How does a binder grip a surface where greasy side chains lie beside charged ones and stretches of exposed backbone? It has to cover the hydrophobic patches without leaving buried polar groups unpartnered. That is the problem at this site on phosphoglycerate mutase from Eurotiomycetes, and our binder is a nanobody.

The target sequence: MNRKVHLVRHAEGLHNLRDDPTIPDAPLSERGFDLAEDLGRRFIHDNSDSVGAMLVSPLRRAIQTSLAAFPRVLGAAHYPVNSGRGVRTGGVTLLLDPDLQEISSLACNVGSPPRELLEEFPEMGAQIGGLPSRWFEKTGLWSPARAAVAQRKIRILQRLWDVSEELQSSPDGREDIVVVTHEGIILVLVPDAEVPMGAYRTFTLVKAGTEIVLR

The starting nanobody: QVQLVETGGGLVQAGGSLRLSCAASGNTFEIAMMGWYRQAPGKQRELVAAITISGVSVYADSVQGRFTISRDNAKNAVYLQMNSLTPEDTAVYFCNAWVLPRSVIGRQETYWGQGTQVTVSS

Predicted complex (target, then binder):
Amino acid sequence: MNRKVHLVRHAEGLHNLRDDPTIPDAPLSERGFDLAEDLGRRFIHDNSDSVGAMLVSPLRRAIQTSLAAFPRVLGAAHYPVNSGRGVRTGGVTLLLDPDLQEISSLACNVGSPPRELLEEFPEMGAQIGGLPSRWFEKTGLWSPARAAVAQRKIRILQRLWDVSEELQSSPDGREDIVVVTHEGIILVLVPDAEVPMGAYRTFTLVKAGTEIVLR
Amino acid sequence: QVQLVETGGGLVQAGGSLRLSCAASGNTFEIAMMGWYRQAPGKQRELVAAITISGVSVYADSVQGRFTISRDNAKNAVYLQMNSLTPEDTAVYFCNAWVLPRSVIGRQETYWGQGTQVTVSS
């Protein structure tokens, strides 16, 4: 069984461009949107219709990267009516996962309340409505503390395994998982993995005894 | 499958009010959001207002402060109170529902009603 996971690092955010971490829940820069579109074209060229699931950080720049990069993967319901964007039949559903948010509590890494996300992404209201009410507060499950981050890693890997198991029963045979996240989380999941902004790397999900890893 | 039925459209003088209602039936247990779009003659369909199952709402800039969306989750119904109507509000108003399946292999679906005409005369 080939259990591919594509770890995507969001494209350039305003906080990256301006070297300014005080920008709250920093959005993509204009160049970031262009990089995301280029990422999507390269991804489709190399991976040809293999994606069955997409899990995305609820930070604005990750959602923006996903929508800009993957209109040929995501279902049309993710895009404004009349846009002509998104797959009309059989498109993948974008799932928001707070465990995929960036680690630090710098302002650029603190998420937005549900109303603000709904105002920017009205087509994502179903996903936004499913988020825990305090997901963005950097406390509890999503604290930047080392112990909490270690537990996030365990939860993320288990969720990827569960998603991979479900995809094997998919009637269309699309078994790849795309994860759109941040540099810090990528390094937690795969130590020493270097993924440039607006780029991705492909790993295999492996279960050895009780341990799940990306190799 | 979700079926949506709109009521409450009609003819009203500028400055008047109307209340639109939409009831959902069928497989309604996974409806995560309901809302209203409108389409004026010669224009594209546009979002007017939407509300999530938890009560978070959004409005188009052009209707902010004049329109209020509300929801009765027990009845799977959504309502649009439209006040201070102007001729620019004249359109067919469509109820819309969004379904998000629990399974990762499920696909997000949207459903539309047949539309109800709102006409605002000067």

All structures and binding effects here come from computation, with nothing measured. Residues are numbered sequentially along each chain, without an antibody numbering scheme. Each candidate is built on the reference, the best design so far, and its replacements are kept only if it outdoes that reference.

## Two positions in CDR3

Does V104K+R107H leave binding intact? No, predicted binding is severely impaired. The binder's V104 rests against target L95, V163 and E166, while its R107 forms a salt bridge with target D172 and hydrogen-bonds to the backbone of G90 and G91. The candidate has no reliable placement. Either a charge in a greasy spot or the loss of arginine could be responsible.

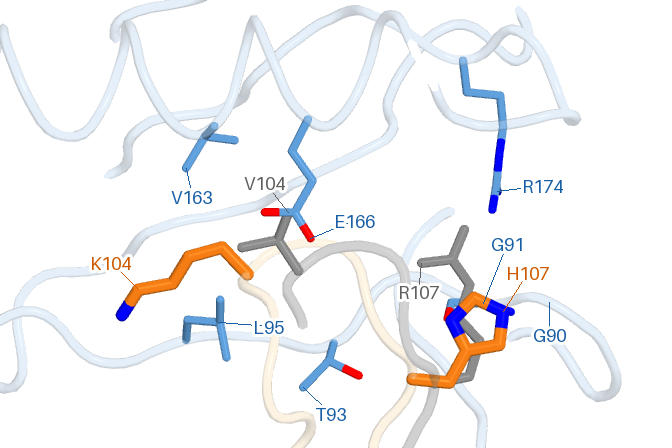
V104K+R107H near target G90, L95, V163 and E166, with old side chains gray, new ones orange and target residues blue. Throughout, dashed lines are the polar contacts of just the one model drawn; a bond that most other predictions lack is treated as absent in the text.

## Tyrosine at 107

Does R107Y improve recognition of the target? No, predicted recognition is far worse, and the model cannot settle on a complex. Tyrosine lacks the positive charge that pairs with target D172. Arginine's polar contacts seem to outweigh the cost of lying near the target's R174.

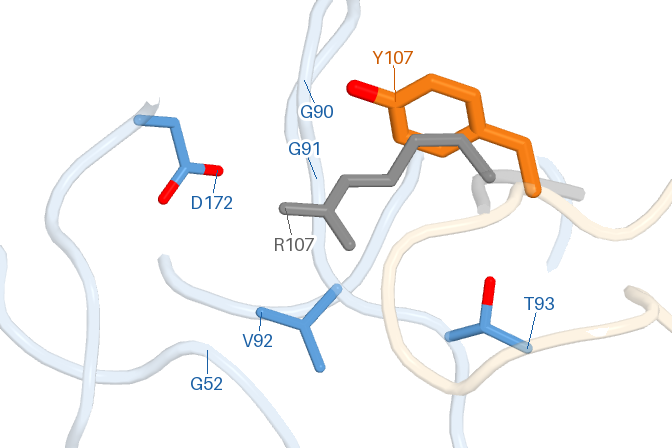
R107Y beside target G90, G91, V92 and D172.

## Serine at 105

Would ordering I105S give us a better binder? No, we expect a much worse one. The binder's isoleucine lies against target E166, L167 and S170, and with serine no convincing arrangement emerges. A small polar group probably cannot supply the hydrophobic cover this helix needs.

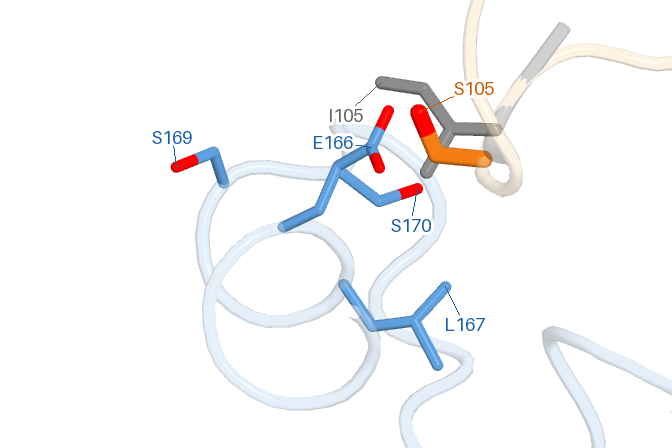
I105S beside target E166, L167 and S170.

## A pair of phenylalanines

How should we rate W98F+L100F? It is predicted to hurt badly. The binder's W98 only grazes target A77 and E123, whereas its L100 sits against A126 and Q127. With both replaced, the docking becomes uncertain. A rigid ring may fit poorly where leucine sits, but we cannot separate the two effects.

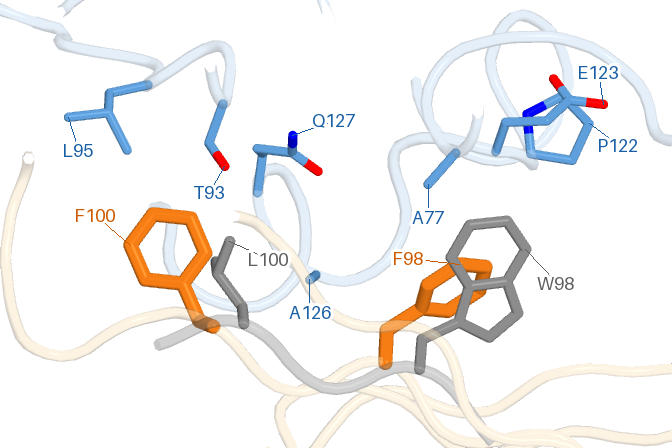
W98F+L100F near target A77, E123, A126 and Q127.

## Valine at 57

Would S57V help or hurt the interaction? It would hurt, by the prediction. The binder's serine, in CDR2, brushes target R115 and L118, and valine keeps no consistent contact. So slight a touch hardly explains the loss; perhaps the loop's shape suits serine better.

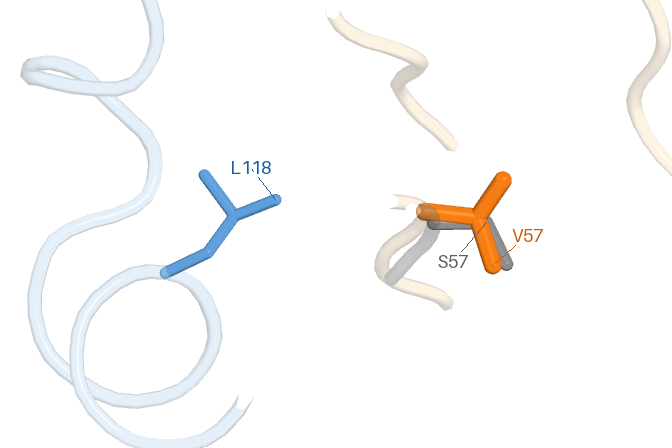
S57V near target L118.

## Trimming CDR1

Is the M33A candidate a better binder than the reference? No, they are predicted to be on par. Alanine meets target G125 just as methionine does, and the binder's Q108 gains contact with target T93. The long side chain appears dispensable, but the starting design remains our reference.

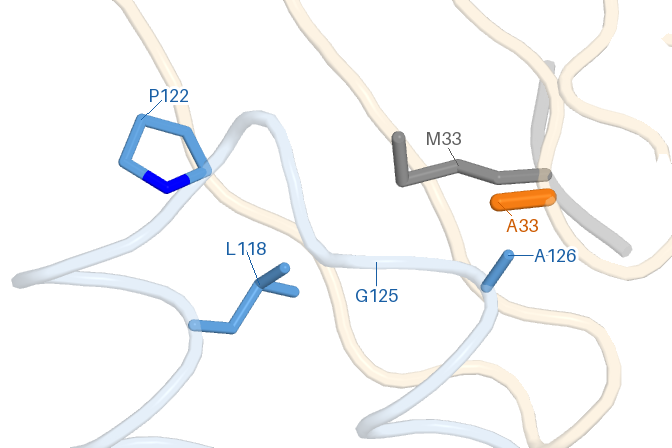
M33A near target L118, P122, G125 and A126.

## Tyrosine at 58

Does V58Y leave binding intact? No, modelled binding suffers greatly. The binder's valine nestles against target L118 and E119, while the tyrosine candidate finds no dependable fit. The likely reason is too little room for a large ring against this helix.

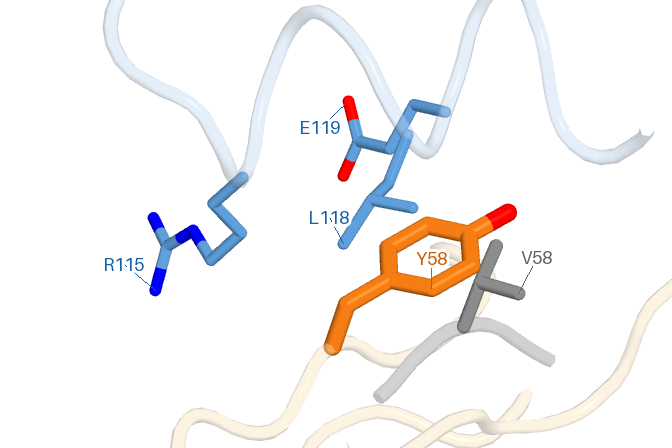
V58Y beside target R115, L118 and E119.

## Histidine at 98

Does W98H improve recognition? Yes, predicted recognition improves greatly, and this becomes the reference. Histidine skims target A77 and A126, where tryptophan skimmed A77 and E123. The binder's M33 gains contact with target A126, while its S103 and G106 lose hydrogen bonds to target E166 and T93. These contacts do not explain so large a gain, though a smaller, more polar ring may let the loops settle differently.

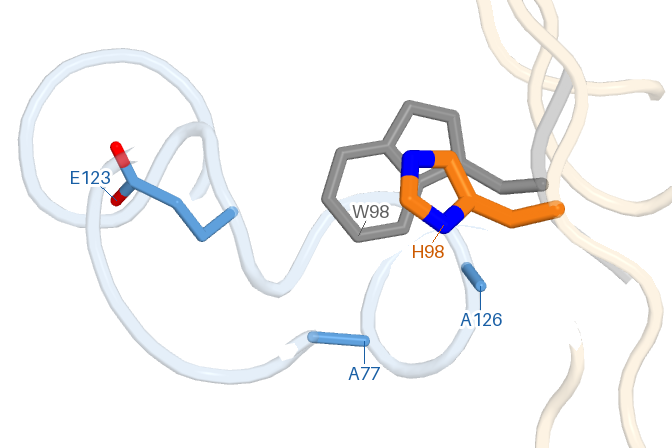
W98H near target A77, E123 and A126.

## Position 33 in a new setting

Would ordering M33A now give us a better binder? Yes, a better one is predicted, and the reference becomes W98H+M33A. Methionine and alanine both touch target G125 and A126, so the contacts offer no clear reason. Notice that the same replacement was neutral beside the binder's W98: its value depends on the rest of the design.

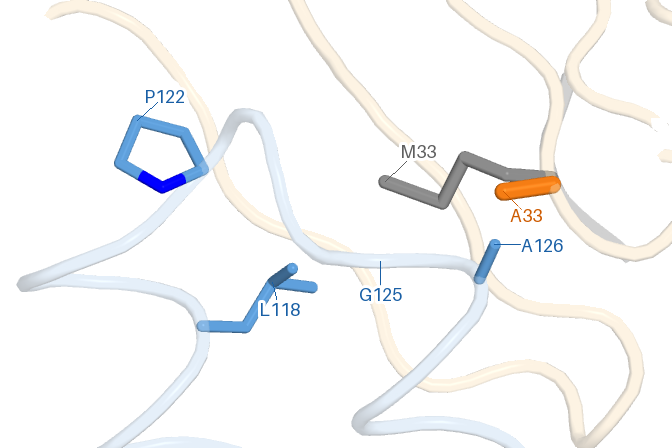
M33A in the W98H design, near target P122, G125 and A126.

## Proline at 100

How does L100P rate? It hurts heavily in the prediction. The binder's leucine covers target A126, but proline makes no lasting contact. Elsewhere, binder V56 gains target P114 and binder V104 loses target L167. Proline probably both removes useful reach and constrains the CDR3 backbone.

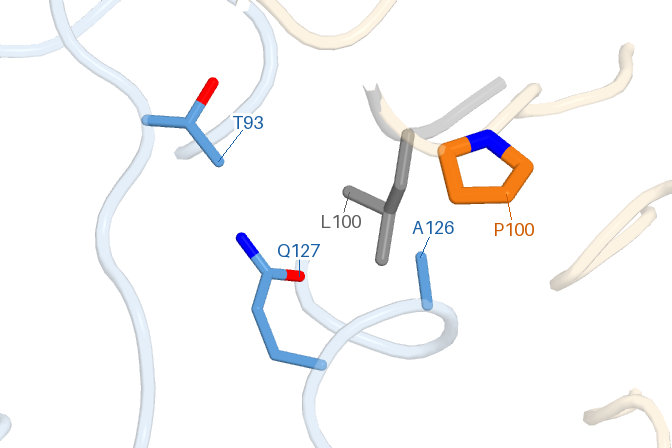
L100P near target T93, A126 and Q127.

## Glycine at 52

Would T52G help or hurt? We expect it to hurt considerably. The binder's threonine fits against target L118, G125 and G129, and without it the complex is poorly defined. Target glycines have no side chains to offer, so the binder presumably must fill that space itself; glycine may also loosen CDR2.

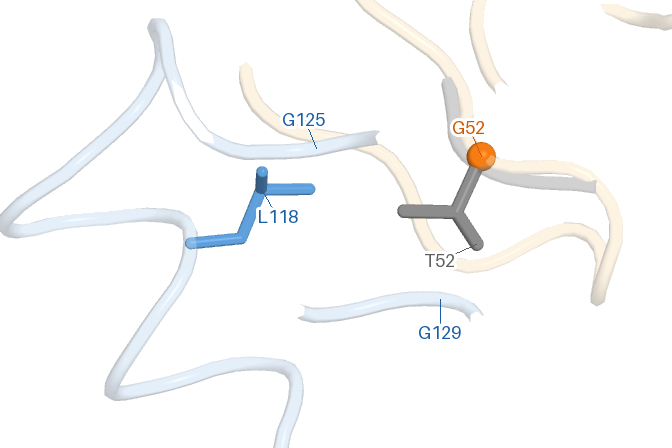
T52G laid onto the earlier design's pose, beside target L118, G125 and G129.

## Positions 33 and 107

Does A33M+R107L bind better than the reference? No, it is predicted to be far poorer, with no trustworthy placement. The binder's A33 touches target G125 and A126, and its R107 bonds to target G90 and D172. Methionine at 33 gives back an earlier gain, but that design still docked, so suspicion falls mainly on leucine, which can make neither polar bond.

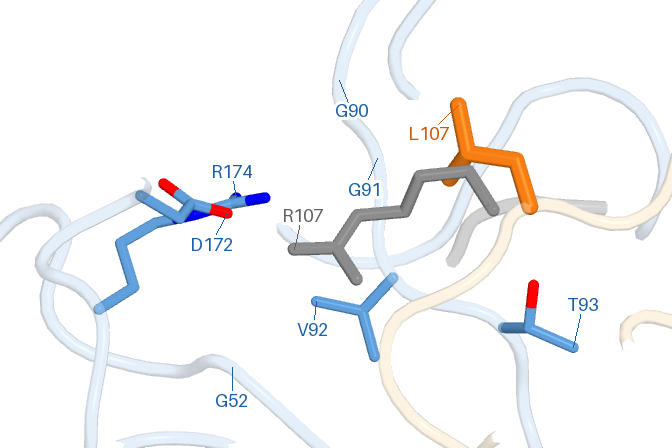
R107L near target G90, D172 and R174.

## Enlarging two serines

Does S57R+S103L leave binding intact? No, computed binding falls sharply. Arginine at 57 only brushes target R115 and L118, as serine does, while leucine at 103 presses more closely on target E166. Binder V104 gains target L95 but loses L167, binder I105 gains a backbone hydrogen bond to target E166, and framework Y37 loses target V81. The interface seems to shift, and neither replacement can be blamed alone.

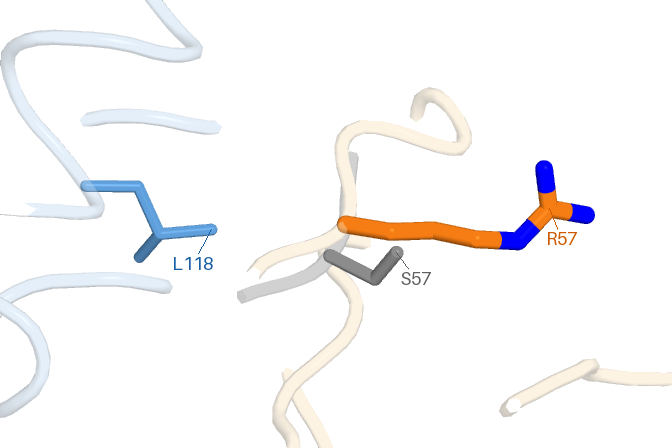
S57R near target L118.

## Arginine at 103

Does S103R improve recognition? No, predicted recognition worsens. Arginine leans on target E166, which serine only grazes, but no salt bridge appears. Binder V56 and L100 gain target P114 and Q127, while binder V104 again loses target L167. As with leucine here, extra bulk may nudge the loop off its seat.

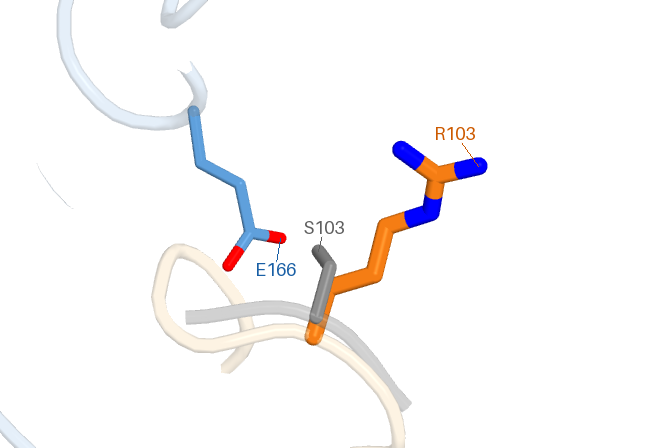
S103R beside target E166.

## Isoleucine at 104

Would ordering V104I give us a better binder? No, we expect an equivalent one, so valine stays. Isoleucine keeps the contacts with target V163 and E166, including the backbone hydrogen bond, but loses L167. Binder G106 regains its bond to target T93, while binder I105 loses target S170. The trade looks roughly even.

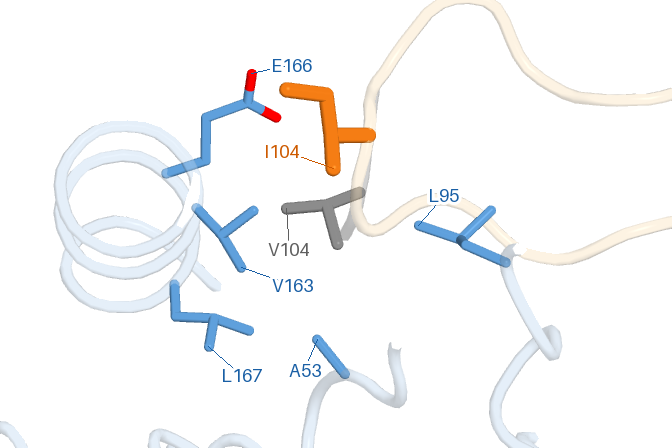
V104I near target L95, V163, E166 and L167.

## Positions 106 and 108

How should we rate G106P+Q108L? It is predicted to help, and both replacements are kept. The binder's glycine hardly reaches target T93, whereas proline rests on L95. Leucine at 108 retains glutamine's contact and backbone hydrogen bond with target T93, giving up A77 and the hydrogen bond to Q127.

Nearby, binder L100, V104 and I105 gain target Q127, D162 and V163, respectively. V104 loses its bond to target E166 and its contact with L167, and I105 loses S170. A stiffer, more hydrophobic loop may fit better, but the credit belongs to the pair.

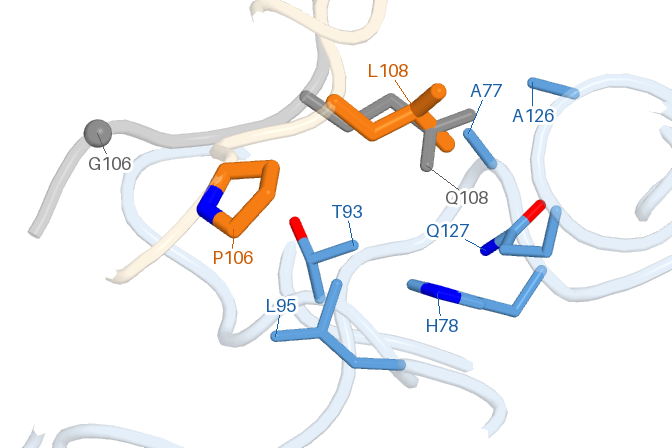
G106P+Q108L near target A77, T93, L95 and Q127.

## What this target wants

The best design overall carries M33A+W98H+G106P+Q108L and is predicted to bind far better than the start, with a confidently modelled interface.

Its sequence: QVQLVETGGGLVQAGGSLRLSCAASGNTFEIAAMGWYRQAPGKQRELVAAITISGVSVYADSVQGRFTISRDNAKNAVYLQMNSLTPEDTAVYFCNAHVLPRSVIPRLETYWGQGTQVTVSS

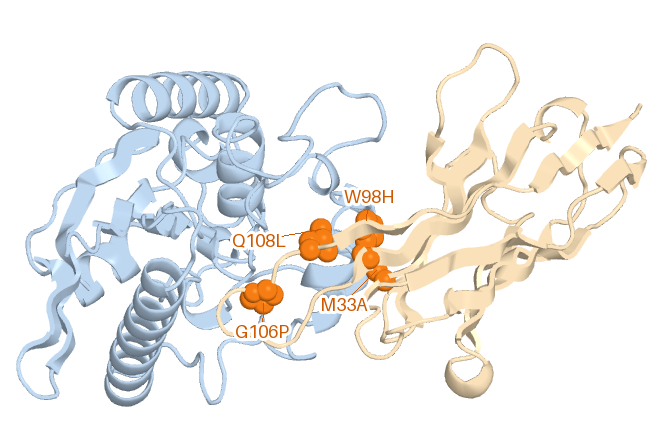
The whole final complex, with the target pale blue, the binder pale orange and side chains that differ from the start as orange spheres.

The predictions favor compact side chains against the target's surface from L118 to G129: alanine at binder position 33, threonine at 52, valine at 58 and leucine at 100. They favor histidine over tryptophan at 98, although it makes little direct contact. The binder's framework adds support, untested by replacement, with Y37, R45 and W112 against target V81.

Along CDR3, they favor valine or isoleucine at 104 and isoleucine at 105 against the target helix bearing V163, E166 and L167, with proline at 106 and leucine at 108 together covering target L95 and T93. Arginine is the safest choice at 107, since every candidate lacking it fares far worse, although its salt bridge to target D172 is not evident in the final model.

They disfavor a large ring at binder position 58, glycine at 52, proline at 100, serine at 105, and enlarging the serines at 57 and 103. On this surface, a close fit appears to count for more than added bulk.